Engineer: The target is a bacterial DUF6922 domain-containing protein, possibly just one domain of it: MSAKLPLDLKRYFWDVDFKDLDLRTDAYFILKRIIDRGNTPALKWALSQYSADQIKELVLNSRDLSRKTANFWTKLFALDPKQVPCLVKPYSRIPFGVSPN

The starting binder is a nanobody, numbered sequentially along its chain: QVQLQESGGGLVQAGGSLRLSCATSTHISRNFLVAWFRQAPGKEREFVAVLFVGNGSTDYANSVKNRFTISRDNAKNTVYLQMNSLKPEDTAVYYCAAVSLDDLDLDRDDYLNWGQGTQVTVSS

Where do they meet?

Analyst: On a mostly helical surface. The target offers a hydrophobic patch of Leu47, Ile55, Phe72, Trp73, Leu76 and Phe77, along with charged Lys44, Asp53, Lys56 and Lys75. All three nanobody CDR loops and part of the framework touch it. Every structure and binding effect here is inferred by computation, not observed.

Engineer: What does p.Phe52Asn in CDR2 do?

Analyst: It scores level with the start, which remains the current lead. Phe52 rests against the target's Ser51, Ala52 and Ile55, whereas asparagine makes no lasting contact, and two nearby hydrogen bonds to target backbone disappear. The contacts don't explain why this costs so little.

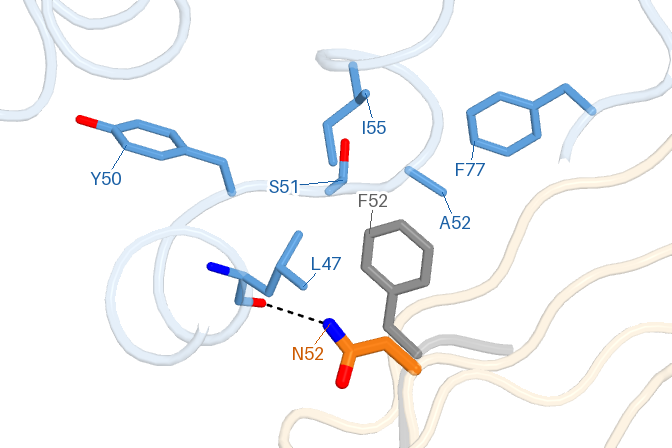
p.Phe52Asn near target Ser51, Ala52 and Ile55, with the old side chain gray, the new one orange and target residues blue. Only one of the repeated predictions is pictured each time, with dashes for its possible hydrogen bonds; only those that persist from model to model count as bonds in the text.

Engineer: And p.Arg108Asp in CDR3?

Analyst: The ranking is essentially unchanged, so it is not kept. Arg108 has no stable partner on the target, which may explain the indifference to charge reversal, though the mutant's placement is uncertain.

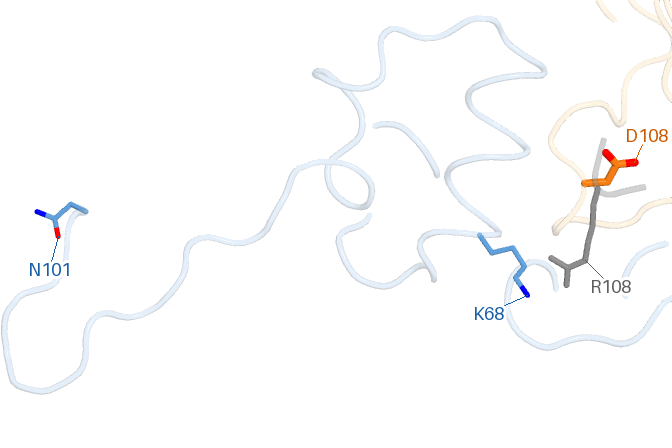
p.Arg108Asp with target Lys68 and Asn101.

Engineer: What about p.Leu33Tyr, p.Phe52Tyr and p.Leu101Ile, one in each CDR?

Analyst: That mutant ranks lower. In the lead, Leu33 touches the target's Trp73, Phe52 its Ile55, and Leu101 its Lys44 and Leu47. Three hydrophobic contacts change together and no reliable pose emerges, so I can't single out a cause.

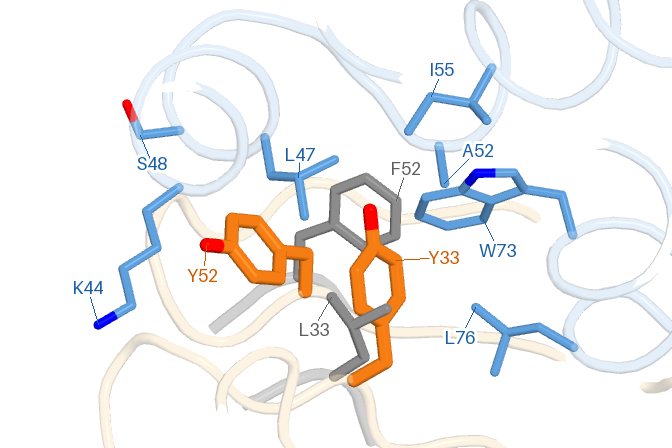
p.Phe52Tyr and p.Leu33Tyr among target Leu47, Ile55, Trp73 and Leu76.

Engineer: How do p.Asn55Val in CDR2 and p.Leu104Phe and p.Arg108Ala in CDR3 fare?

Analyst: About as well as the current lead, which stays. Val55 trades hydrogen bonds to the backbone of target Leu47 and Tyr50 for packing on Lys44, while still touching Ser48. Phe104 meets target Phe72 as leucine does, and Ala108 remains unengaged. The nanobody shifts, with gains and losses that may cancel.

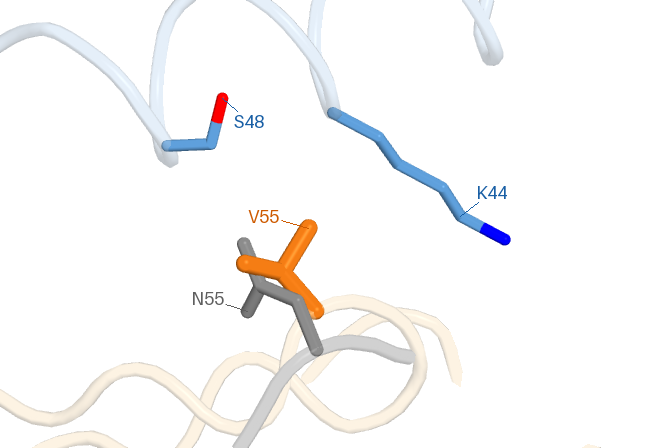
p.Asn55Val by target Lys44 and Ser48, with the old binder overlaid on the new pose.

Engineer: Does p.Leu112Gln in CDR3 matter?

Analyst: Its score hardly moves, and the lead is unchanged. Leu112 lies against target Leu76. Tolerance of polar glutamine suggests that contact is dispensable, but the mutant has no dependable pose to confirm it.

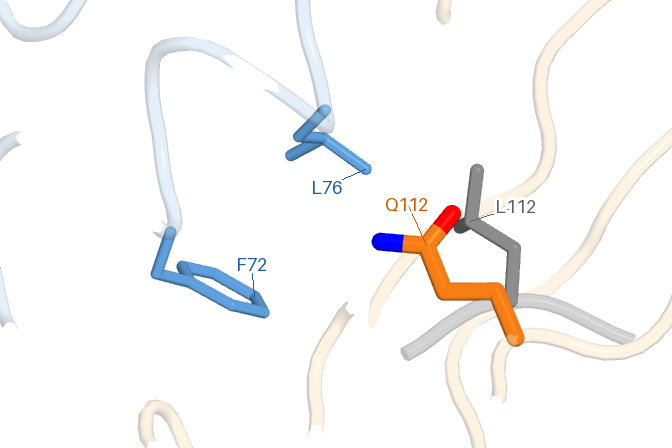
p.Leu112Gln near target Phe72 and Leu76, overlaid on the earlier pose.

Engineer: Take p.Ser57Phe in CDR2 with p.Arg108Lys and p.Leu112Val.

Analyst: This combination is less likely to bind, by the model. Ser57 sits against target Ser51 and hydrogen-bonds to the Ala52 backbone, which a phenyl side chain cannot do. Since positions 108 and 112 tolerate other substitutions, I suspect Phe57, but it isn't isolated and the binding geometry is unresolved.

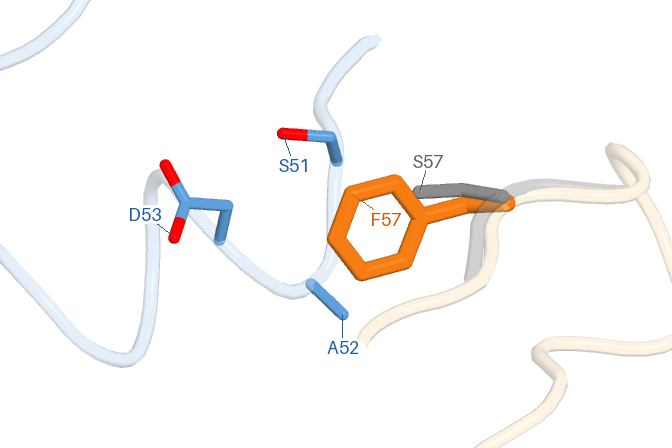
p.Ser57Phe beside target Ser51, Ala52 and Asp53, overlaid on the earlier pose.

Engineer: What happens with p.Leu33Arg in CDR1?

Analyst: It is expected to reduce affinity. Leucine leans on target Trp73, and arginine would bring a long, charged side chain into that hydrophobic patch. This is an inference, as the model can't place the mutant with confidence.

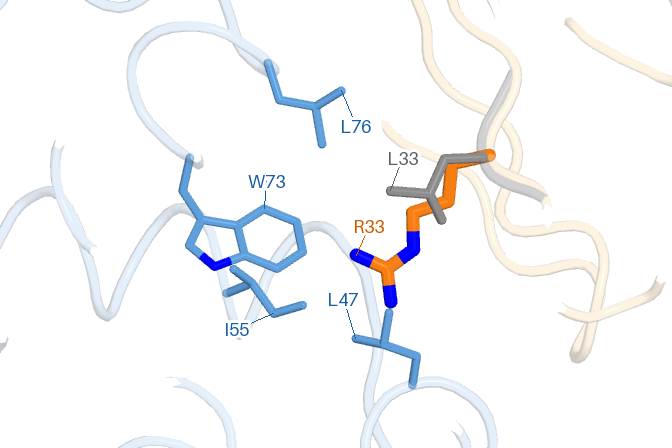
p.Leu33Arg among target Leu47, Ile55, Trp73 and Leu76, overlaid on the earlier pose.

Engineer: And p.Leu33Ile with p.Asp59Ser in CDR2 and p.Asp102Asn in CDR3?

Analyst: This mutant scores far above the start and becomes the current lead. Ile33 reaches target Leu76 as well as Trp73. Asp59 forms a salt bridge with target Lys56 but sits close to the like-charged Asp53; neutral Ser59 hydrogen-bonds to both. Asn102 replaces a salt bridge to target Lys44 with a hydrogen bond. Relieved repulsion and fuller packing are plausible reasons, though the credit can't be divided.

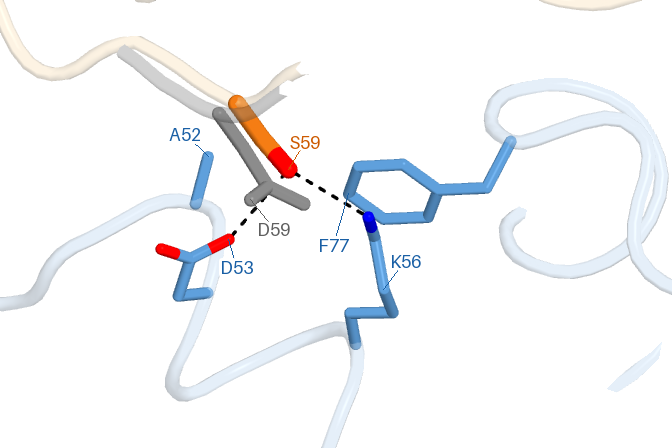
p.Asp59Ser with target Ala52, Asp53, Lys56 and Phe77.

Engineer: From there, what about p.Ile33Leu, plus p.Asp107Tyr and p.Asp109Glu in CDR3?

Analyst: It ranks alongside the current lead and isn't adopted. Leu33 keeps both of isoleucine's partners. Tyr107 gives up a salt bridge to target Lys68, but packs against it and target Ile35, Thr69, Phe72 and Trp73, adding hydrogen bonds too. Glu109 pairs with target Lys75. Losses elsewhere, including binder Val50 against target Phe77, may offset these additions.

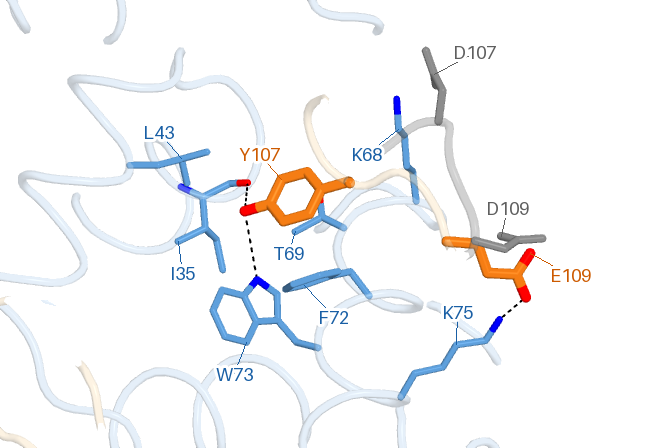
p.Asp107Tyr and p.Asp109Glu near target Lys68, Phe72, Trp73 and Lys75, with the old binder overlaid on the new pose.

Engineer: What does p.Ile33Tyr do alone?

Analyst: It scores far below the current lead. Tyrosine keeps target Leu76 but loses Trp73, and binder Val50 parts from target Phe77. The site seems to suit a medium aliphatic side chain better than a large ring.

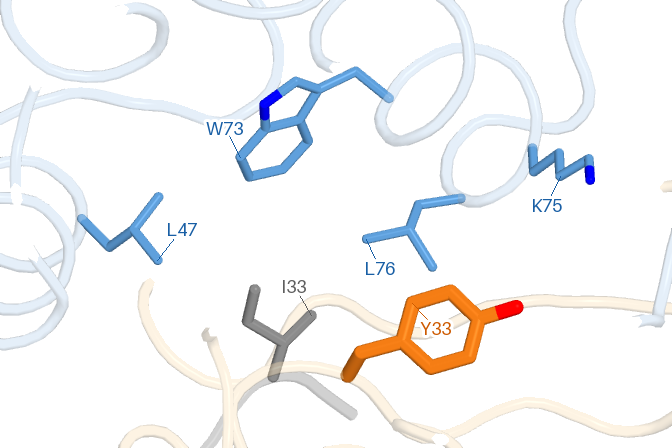
p.Ile33Tyr with target Leu47, Trp73 and Leu76.

Engineer: How about p.Gly54Ile in CDR2?

Analyst: The substitution is expected to enhance affinity, and this mutant takes over as the current lead. Glycine makes no persistent contact, while isoleucine nestles against target Lys44, Leu47 and Ser48. It probably covers nonpolar surface left unused, which can include the carbon stem of a lysine.

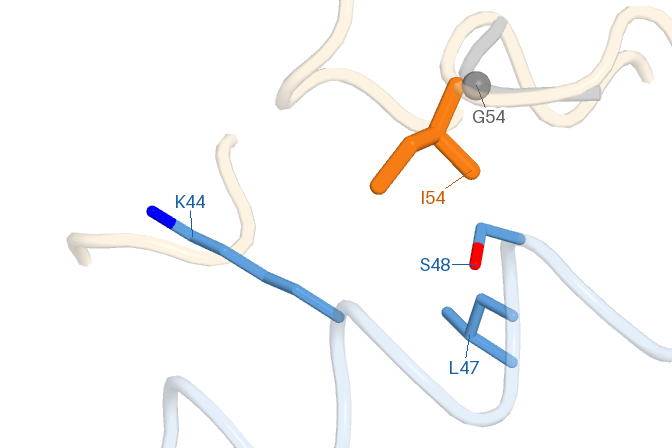
p.Gly54Ile against target Lys44, Leu47 and Ser48.

Engineer: And p.Leu101Lys in CDR3?

Analyst: By the model, that is much less likely to bind. Leucine packs against target Lys44 and Leu47. Lysine loses this and puts a positive charge near Lys44, so repulsion probably compounds the loss. Hydrogen bonds to target Lys44 and Lys56 also vanish elsewhere.

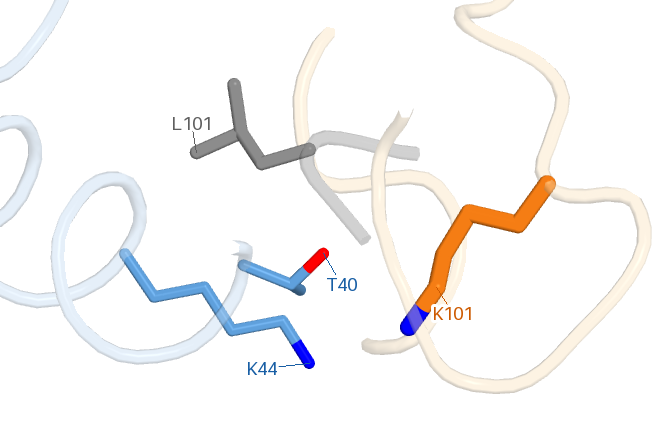
p.Leu101Lys near target Thr40 and Lys44, with the old binder overlaid on the new pose.

Engineer: What of p.Leu101Gly, p.Leu104Ile and p.Leu106Phe, all in CDR3?

Analyst: Together they rank far lower. Gly101 loses target Leu47 and only grazes Thr40 and Lys44. Ile104 leaves target Phe72, while Phe106 keeps Phe72 but drops Lys68. Thinner packing across the loop is the likely cause, with each substitution's share unknown.

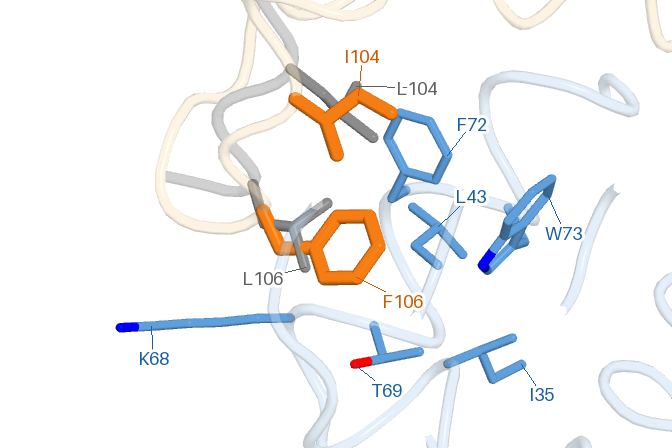
p.Leu106Phe and p.Leu104Ile around target Leu43, Lys68 and Phe72.

Engineer: What does p.Asp109Glu do by itself?

Analyst: It makes no clear difference to the ranking, so Asp109 stays. Aspartate only brushes target Lys75; the longer glutamate forms a salt bridge and a backbone hydrogen bond with it. Ion pairs at a surface often gain little because water competes for them, which may apply here.

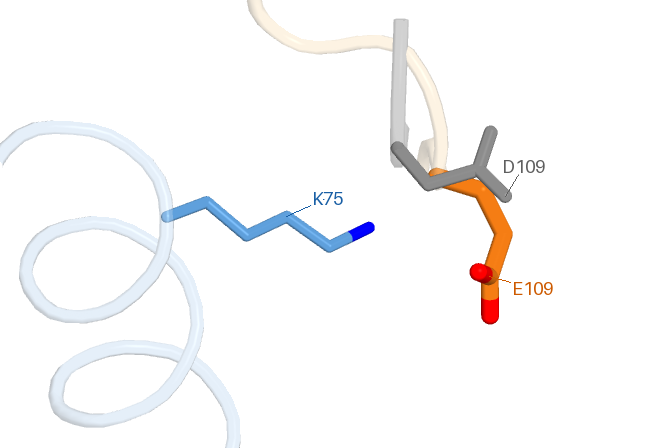
p.Asp109Glu with target Lys75.

Engineer: And p.Ile33Thr, p.Asn102Val and p.Leu106Met?

Analyst: A large reduction in affinity is expected. Smaller, polar Thr33 holds target Leu76 but not Trp73. Val102 cannot make asparagine's hydrogen bond to target Lys44, and Met106 loses target Phe72 and scarcely reaches Lys68. Any of these losses could contribute.

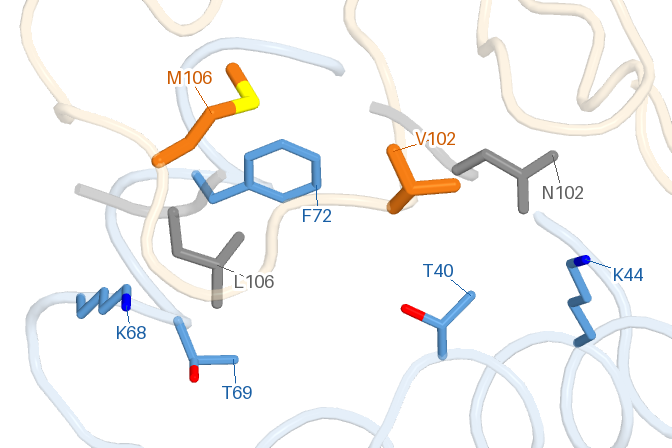
p.Leu106Met and p.Asn102Val near target Thr40, Lys44, Lys68 and Phe72.

Engineer: How does p.Ser100Asp in CDR3 compare?

Analyst: It ranks higher and is carried forward as the current lead. Neither side chain has a steady target partner, so direct contact doesn't explain it. Elsewhere, binder Asn31, Val99 and Asp109 gain contacts with target Lys44, Phe72 and Lys75, respectively, while binder Tyr60 and Leu112 lose theirs. An effect on loop shape, or on overall charge near the target's lysines, is possible.

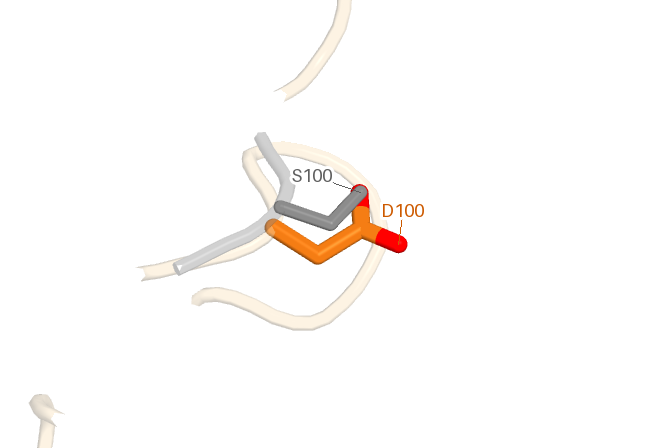
p.Ser100Asp, with no target residue close enough to draw.

Engineer: What about p.Val99Ile in CDR3?

Analyst: That scores below the current lead. Both residues touch target Phe72, but the mutant loses binder Asn31's packing on target Lys44 and binder Tyr111's hydrogen bond to target Asn71, while regaining one to Lys56. The extra carbon may nudge neighbors out of place.

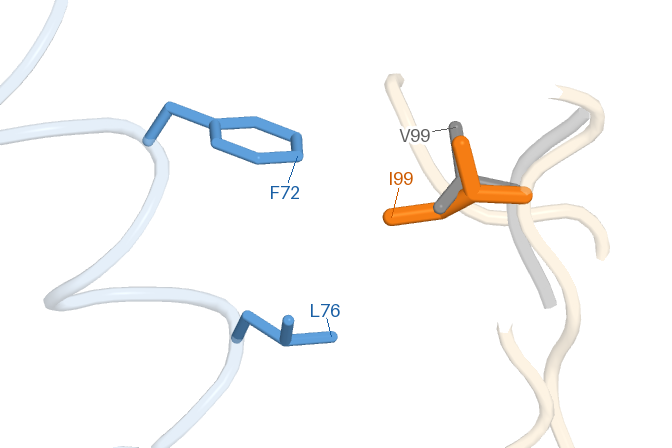
p.Val99Ile beside target Phe72 and Leu76.

Engineer: Which design comes out best overall?

Analyst: The one carrying p.Leu33Ile, p.Gly54Ile, p.Asp59Ser, p.Ser100Asp and p.Asp102Asn. It ranks far above the start, with a confidently predicted interface: QVQLQESGGGLVQAGGSLRLSCATSTHISRNFIVAWFRQAPGKEREFVAVLFVINGSTSYANSVKNRFTISRDNAKNTVYLQMNSLKPEDTAVYYCAAVDLNDLDLDRDDYLNWGQGTQVTVSS

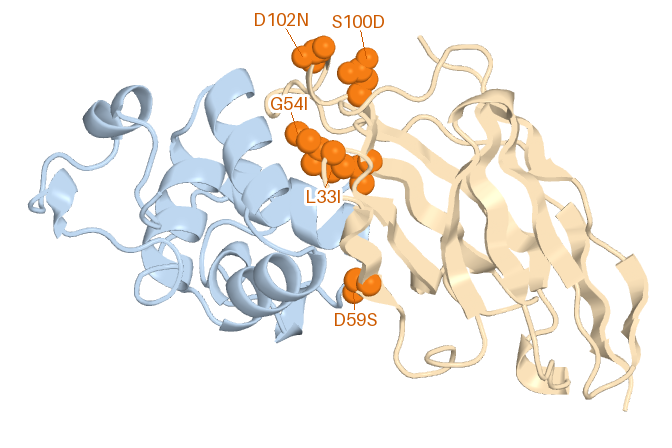
The whole final complex, target pale blue and binder pale orange, with side chains that differ from the start as orange spheres.

Engineer: So what does this target want from a binder?

Analyst: The predictions favor well-fitted aliphatic side chains on its hydrophobic surface: binder isoleucine or leucine at 33 against target Trp73 and Leu76, Ile54 and Leu101 against target Lys44 and Leu47, and Val99 against target Phe72. Binder Leu104 and Leu106 also cover Phe72, and framework Phe47 and Val50 meet target Phe77.

Around the edge, they favor neutral hydrogen bonders, though the evidence comes from combined substitutions: binder Ser59 between target Asp53 and Lys56, Asn102 at target Lys44, and Ser57 at the target's backbone. Aspartate is preferred to serine at binder position 100, while 52, 108, 109 and 112 show some tolerance. The predictions argue against tyrosine or arginine at 33, lysine at 101, enlarging Val99 to isoleucine, and assuming that another salt bridge will improve a design.